Interviewer: A tryptophan sits on a helix beside the exposed strands of our target, a FecR domain-containing protein from Parabacteroides sp. AD58.

The target sequence is: MKKGSTITCFIENNAVNRKVHLEGEAFFDVYKDAKRPFIVETKDIEVRVFGTAFTVKEDLTGETKVSLLRGSVAVEKDHLLKKIKPGEMAVYSPRRKNIETKKIDACFESVWAKDTLSIEKKTLVEVMKYLEKWYDIRIIVGQNISEDHAFTFTLTDEPIEEVMRLISRISPVQYHFNEDSILVINE

The starting minibinder, our first baseline, is: MPSPLRVRLLNGSVRFDFRDNGDRVRITVRRESPTSVLVTVERGDRVRRYRLRNDDDSVLEFRSPDGFVYSIEFVEKGRGNELYLRIYQ

A model of the two together, with the target as the first chain:
Amino acid sequence: MKKGSTITCFIENNAVNRKVHLEGEAFFDVYKDAKRPFIVETKDIEVRVFGTAFTVKEDLTGETKVSLLRGSVAVEKDHLLKKIKPGEMAVYSPRRKNIETKKIDACFESVWAKDTLSIEKKTLVEVMKYLEKWYDIRIIVGQNISEDHAFTFTLTDEPIEEVMRLISRISPVQYHFNEDSILVINE
Amino acid sequence: MPSPLRVRLLNGSVRFDFRDNGDRVRITVRRESPTSVLVTVERGDRVRRYRLRNDDDSVLEFRSPDGFVYSIEFVEKGRGNELYLRIYQ
């Protein structure tokens, strides 16, 4: 496939088919449609929404986690049904065969959905957690990093290299991407 | 007014199943690396594969006679590698 190409396949479509199957971890932002639910099916559970910003993650322990950032969500497995509110997470355990609800940090979990990222008085470690979500990258922070600096800034469209240059001028850290494209921060 | 479905696939895959002229059609988007995804399109016995990378402007579109468009593109917002699936009416 050549760069910049558009490949078009013509299909007949069933307009009512708003279901996807997820394996792994994804964020979804579904436009509101009160008449047509959107369904995310995983190995163990079904997630039903009508216009919602949420995450679904199948983790390594076999649990499936659904975090709700905006709107409303119903999580279903067989006869189990759990509705959650913004700022909550539903956790399905195949071992216990239950769905439990717990609170989450909605500000942190909503970072990916915003047009700007505003950081106020955060430590370097906290900043890196926000940047992981903002840039959708993995960041490893060394254990010897000074926590004496507080960072305040706002991002819009800056590439991560520009942000890291600015951070390095304030806190003398070194950084690089390893061969797996993971950003490594030390010193 | 378009009503996009926005998906950020951090790992694993997202699969769509639908019918096209009596055939089952399956589209699977699998994250291969931070910089690439593999799109597999199955229609009947046929399988086609397309790799989209973060340095590529390419778009994979599926259009229906009733006006639905499924667009799959690797969208770089100046903040890194994001995958968006856009579904329009």

How do they meet?

Designer: The binder's strands pair with the target's through backbone hydrogen bonds, while a binder loop reaches that tryptophan, Trp112. All structures and outcomes here are computed, not measured.

Interviewer: What do Leu9Ala, in the binder's first strand, and Arg79Gln, in that loop, do?

Designer: The candidate ranks far lower, with no reliable docking. Leu9 only grazes the target, but Arg79 hydrogen-bonds to the backbone of target Trp112 and lies against Trp134 and Tyr135. Glutamine's shorter, neutral side chain may be a poor substitute, though either edit could be responsible.

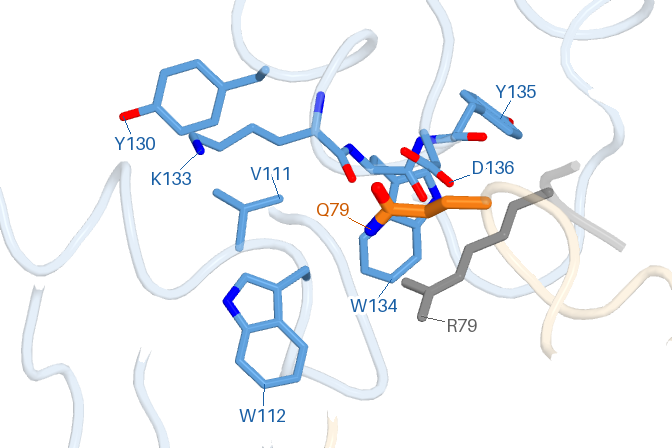
Arg79Gln, overlaid on the baseline pose near target Trp112, Trp134 and Tyr135, with the old side chain gray, the new one orange and target residues blue. In every panel, a dashed line is a polar contact in that particular model; some don't hold up in repeat predictions, and the text doesn't count them.

Interviewer: And Gly12Ser, in a turn, with Phe68Leu, in the seventh strand?

Designer: They are expected to hurt badly, and the binding position becomes uncertain. Gly12 skirts target Glu23 and Gly24, while Phe68 rests on Asn13. The turn may need glycine's flexibility, or the aromatic ring may matter.

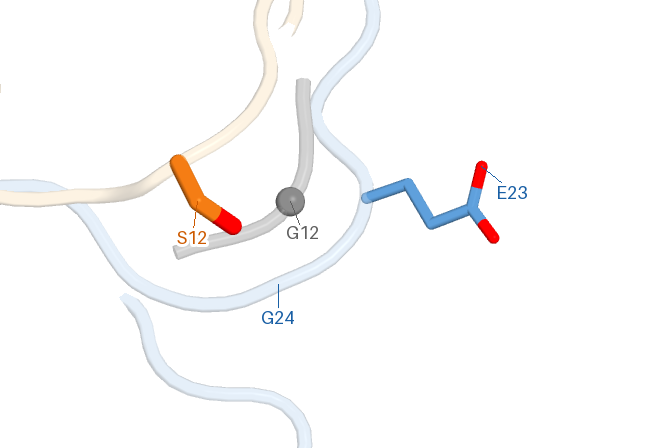
Gly12Ser, overlaid on the baseline pose beside target Glu23 and Gly24.

Interviewer: How about Arg6Glu, in the first strand, with the loop edit Gly80Arg?

Designer: This ranks far higher and becomes the baseline. Position 6 keeps its backbone pairing with target Asp29. Where glycine had no lasting contact, Arg80 leans on target Trp112 and hydrogen-bonds to the backbones of Trp112 and Trp134. Arginine suits exposed carbonyl oxygens, though neither edit is tested alone.

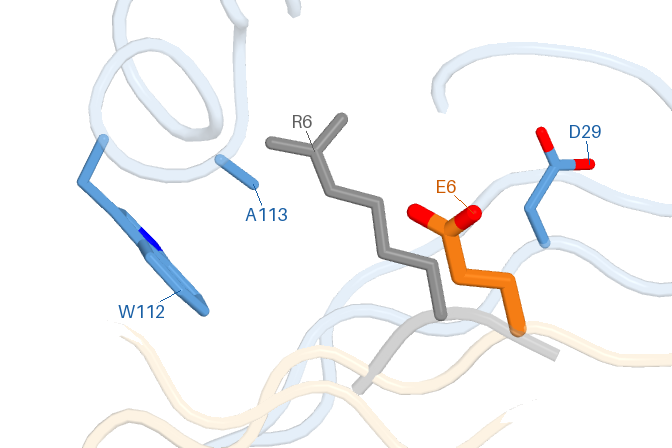
Arg6Glu with target Asp29, Trp112 and Ala113.

Interviewer: What about Gly12Val with Arg80Tyr?

Designer: That pair ranks far lower, without a dependable pose. Branched valine may strain the turn, and tyrosine lacks arginine's array of hydrogen-bond donors for the target backbone.

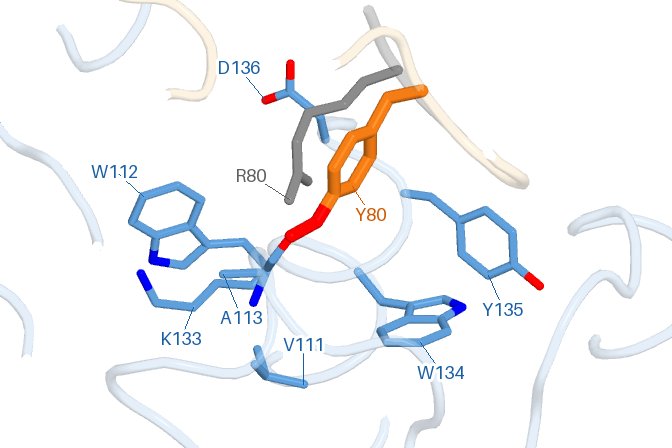
Arg80Tyr near target Trp112, Trp134 and Tyr135.

Interviewer: And two loop edits, Asp56Tyr and Arg79Tyr?

Designer: They are expected to hurt. The binder shifts, and position 56 leaves target Lys2 and Gly4. Tyr79 touches target Asp157 but gives up arginine's bonds to the Trp112 and Lys114 backbones and its contact with Trp134 and Tyr135. A ring apparently cannot stand in here.

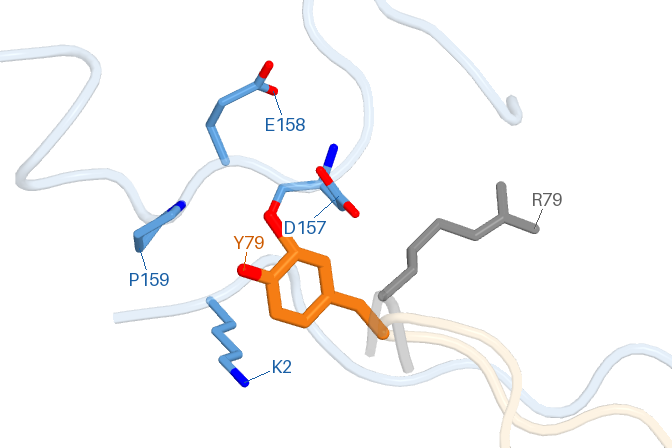
Arg79Tyr near target Asp157, Glu158 and Pro159, with the old binder overlaid on the new pose.

Interviewer: What happens with Glu6Arg plus the loop edits Pro65Lys and Arg80Leu?

Designer: The candidate ranks much lower. Arg6 gains a salt bridge to target Asp115, but Lys65 trades proline's packing on target Ile11 and Glu12 for a backbone bond to Ile11. Leu80 loses arginine's hydrogen bonds and only brushes target Tyr135. A new salt bridge is no guarantee of progress.

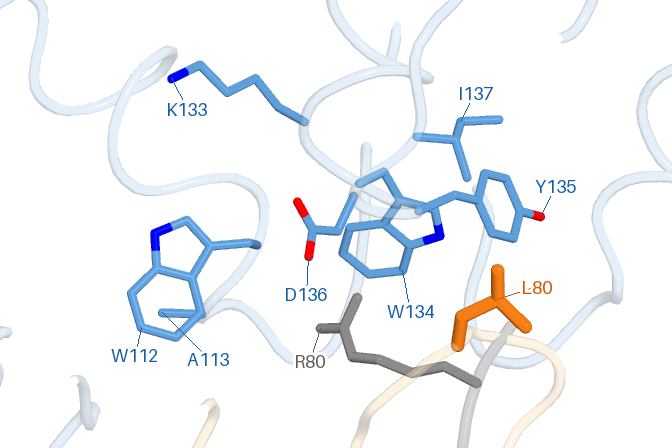
Arg80Leu near target Trp112, Trp134 and Tyr135.

Interviewer: Next, Pro4Ser near the binder's start, with the strand edits Phe18Ser and Ser58Thr?

Designer: Together they rank lower. Ser4 keeps the backbone pairing with target Tyr31, Ser18 swaps packing on target Ile11 for a bond to Ala15's backbone, and position 58 moves from target Met1 to Ile7. Binder Arg8 also loses its salt bridge to target Asp115, which may contribute.

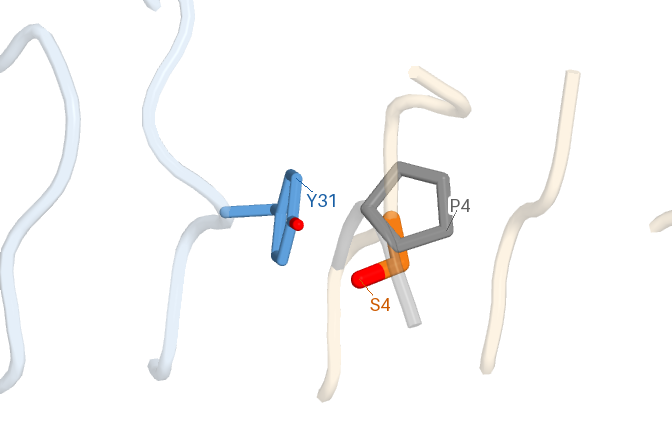
Pro4Ser beside target Tyr31.

Interviewer: And Asp20Glu and Glu61Asp, in the second and sixth strands?

Designer: The ranking is about unchanged. Glu20 loosens contact with target Glu12, while the shorter Asp61 leaves target Thr6 but stays paired with Ile7's backbone. Both keep their charge, and their length seems to matter little.

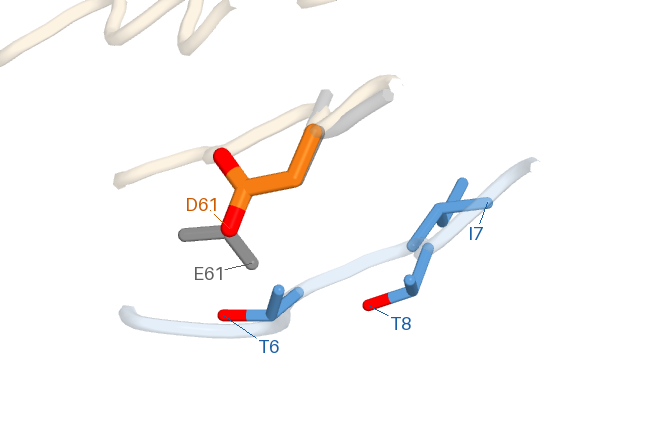
Glu61Asp alongside target Thr6, Ile7 and Thr8.

Interviewer: What if Phe18Ser is combined with Arg80Leu?

Designer: It comes out roughly level. Ser18 still touches target Ile11, while Leu80 forms neither of arginine's backbone bonds. The binder shifts, and its Leu5, Val7 and Leu9 gain contacts that may compensate. So Arg80 is not indispensable.

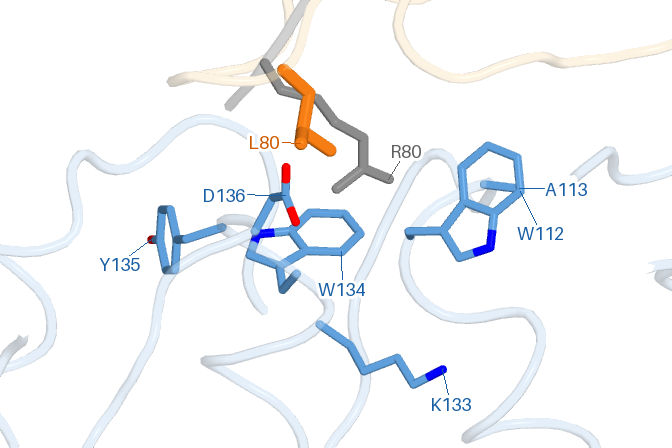
Arg80Leu near target Trp112, Trp134, Tyr135 and Asp136.

Interviewer: How do Val14Asp and Arg51Gln, in the second and fifth strands, fare?

Designer: They rank far lower, and no convincing complex emerges. Arg51 hardly reaches target Met1, but Val14 sits against target Val20. Putting a charge into that hydrophobic contact is the likelier problem.

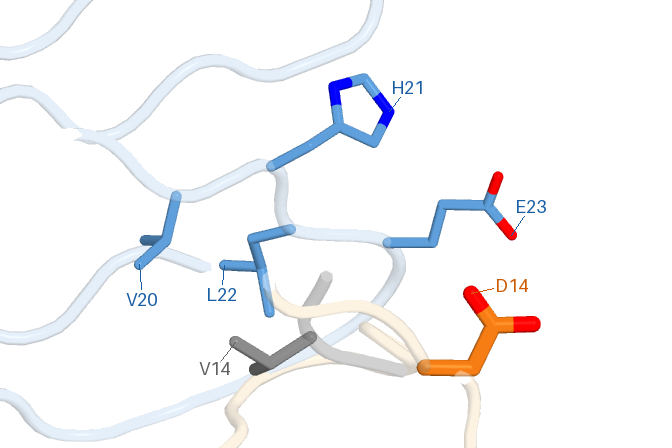
Val14Asp, overlaid on the baseline pose near target Val20, His21 and Leu22.

Interviewer: And Asp56Lys with Arg80Leu?

Designer: These are expected to make little difference. Lys56 lets go of target Lys2 and Gly4, and Leu80 exchanges arginine's hydrogen bonds for packing on target Tyr135. The pose moves again, with binder Val7 and Leu9 reaching target Ile7, perhaps offsetting the losses.

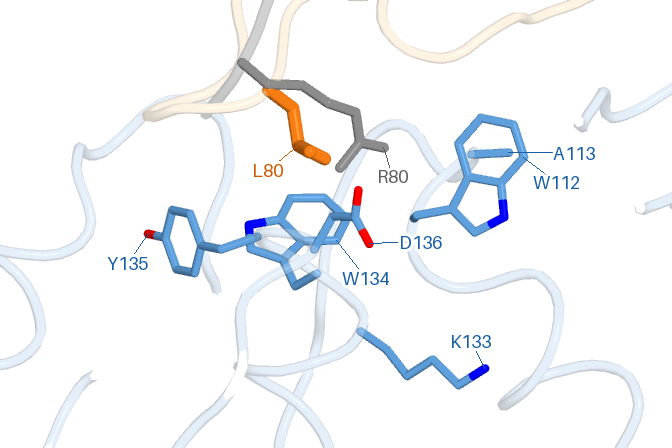
Arg80Leu beside target Trp112, Trp134 and Tyr135.

Interviewer: What about Leu5Tyr, in the first strand, with Lys77Tyr and Gly78His in the loop?

Designer: The trio is expected to hurt. In a shifted pose, Tyr5 extends leucine's contact with target Phe38 to Ile11, Val20 and Val30. However, both loop positions lose target Asp157, and binder Arg8 leaves target Trp112. The extra packing seems not to repay that.

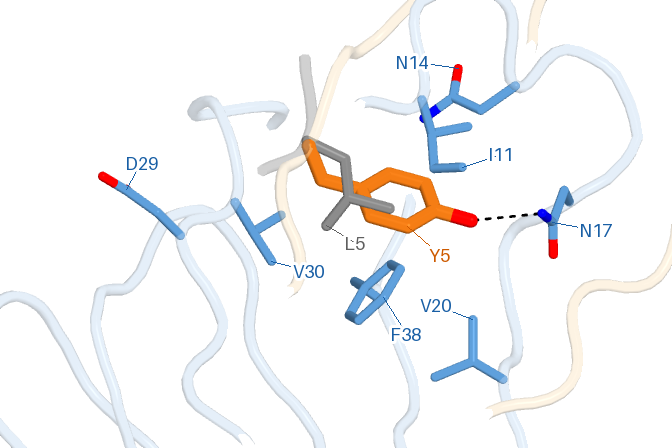
Leu5Tyr among target Ile11, Val20, Val30 and Phe38.

Interviewer: And Asn11Arg, in the first strand, Val59Ser, in the sixth, and Lys77Arg?

Designer: This candidate ranks higher, and all three edits enter the baseline. Arg11 keeps asparagine's backbone pairing with target Glu25 and adds salt bridges to Glu25 and Asp136. Position 59 remains peripheral, and Arg77 lies against target Asp157 as lysine did. A positive charge bridging those acids is the most plausible gain.

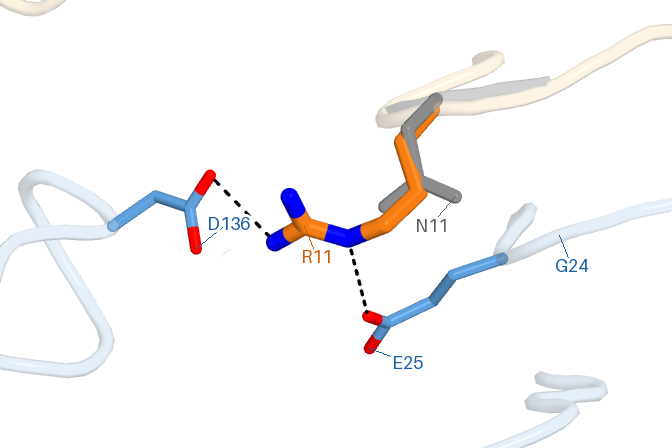
Asn11Arg with target Gly24, Glu25 and Asp136.

Interviewer: What of Ser13His and Tyr50Ser, in the second and fifth strands, with Arg77Lys?

Designer: Those rank far lower. His13 retains the backbone pairing with target Glu23 and adds packing there, but Ser50 loses tyrosine's contact with target Ile7, and Lys77 loses Asp157 as the binder shifts. Lysine served at 77 in earlier baselines, so the other edits are more suspect.

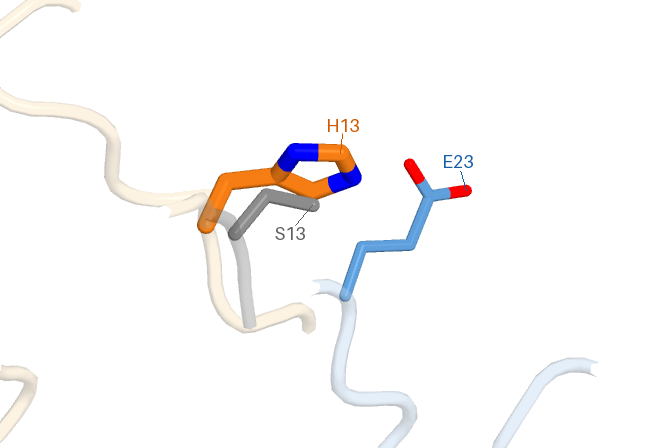
Ser13His beside target Glu23.

Interviewer: How about Pro4Leu, Asp56Gly and, in the seventh strand, Val75Tyr?

Designer: The ranking holds about steady. Leu4 preserves proline's contacts with target Tyr31 and also reaches Val16. Position 56 only skims the target before and after, and 75 stays clear, which may explain the tolerance.

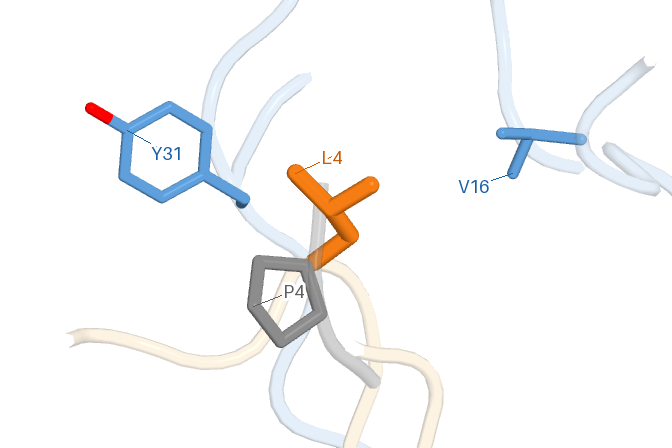
Pro4Leu with target Val16 and Tyr31.

Interviewer: And Leu10Gln, in the first strand, with Phe18Tyr and Arg19Tyr in the second?

Designer: A large drop in rank follows. Gln10 keeps leucine's contacts with target Glu25 and Trp112 and now hydrogen-bonds to Asp136. Tyr18 settles onto target Ile11, and position 19 stays marginal. Binder Arg8 loses target Trp112, and position 10 may prefer a nonpolar side chain, but the contacts don't fully explain the fall.

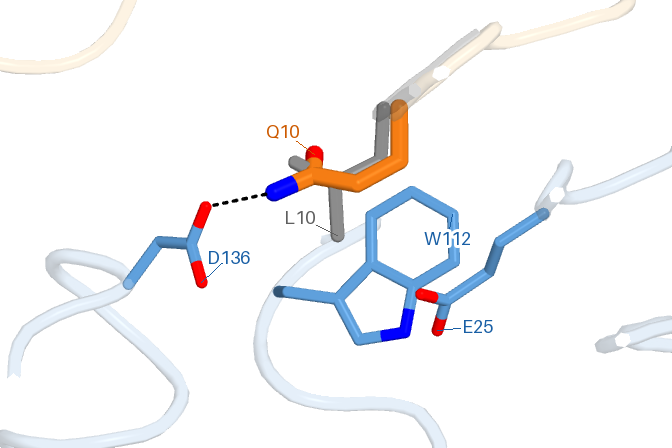
Leu10Gln near target Glu25, Trp112 and Asp136.

Interviewer: What do Glu61Lys, Tyr70Met in the seventh strand, and Arg80Gln do?

Designer: They are expected to hurt. Lys61 keeps target Thr6 and Ile7 and adds backbone pairing with Cys9. Methionine lacks the hydroxyl for Tyr70's bonds to the target's Ala15 and Asn17 backbones, and Gln80 drops those to Trp112 and Trp134. These losses may add up.

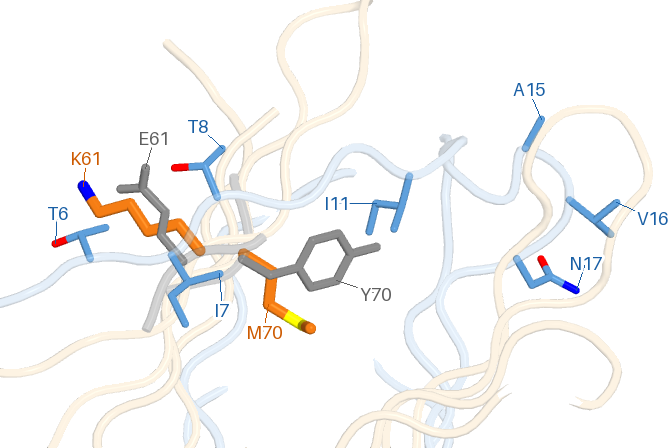
Glu61Lys and Tyr70Met near target Thr6, Ile7, Ala15 and Asn17.

Interviewer: And Leu10Trp with Phe62Val, in the sixth strand?

Designer: This one ranks much lower. Trp10 touches the same target residues as leucine, but the smaller Val62 loses target Cys9. The pose shifts, and binder Arg11 loses its salt bridges. Crowding at 10 or a gap at 62 could be the cause.

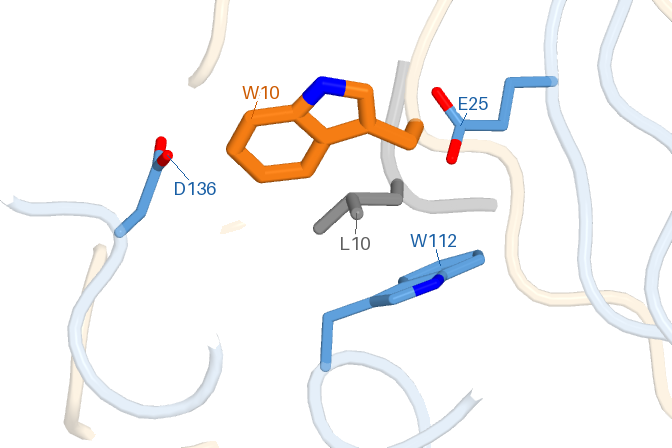
Leu10Trp against target Glu25, Trp112 and Asp136.

Interviewer: Which design comes out best overall?

Designer: The one carrying Arg6Glu, Asn11Arg, Val59Ser, Lys77Arg and Gly80Arg. It ranks far higher than the start, with a confidently predicted interface.

Its sequence is: MPSPLEVRLLRGSVRFDFRDNGDRVRITVRRESPTSVLVTVERGDRVRRYRLRNDDDSSLEFRSPDGFVYSIEFVERGRRNELYLRIYQ

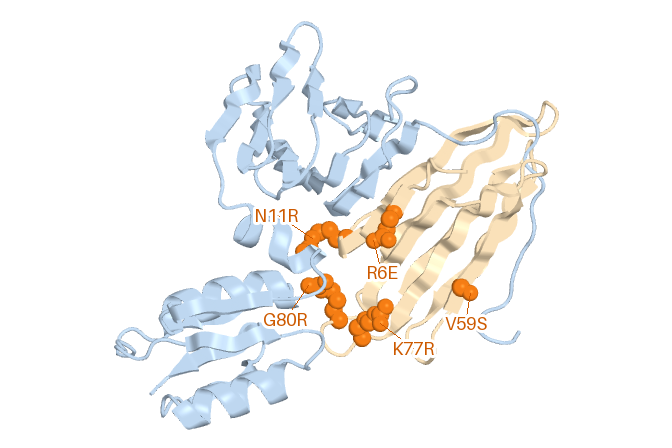
The final complex, with the target pale blue, the binder pale orange and side chains that differ from the start as orange spheres.

Interviewer: So what does this target want from a binder?

Designer: The predictions favor backbone pairing along target His21 to Tyr31 and at Ile7 and Cys9. Nonpolar binder side chains support it: Leu5 on target Val30 and Phe38, Val14 on Val20, and Phe62 on Cys9. Binder Tyr50 covers target Ile7, and Tyr70 bonds to the target backbone.

Around target Trp112, they favor leucine at binder position 10 and arginines nearby. Arg8 reaches target Asp115, Arg11 bridges Glu25 and Asp136, and Arg79 and Arg80 bond to exposed backbone, though leucine at 80 is sometimes tolerated.

Most edits come in groups, so individual blame is tentative. Still, the predictions argue against replacing Gly12 or Arg79, putting a charge at 14, shrinking the aromatics at 50 and 62, or crowding the loop that meets target Asp157.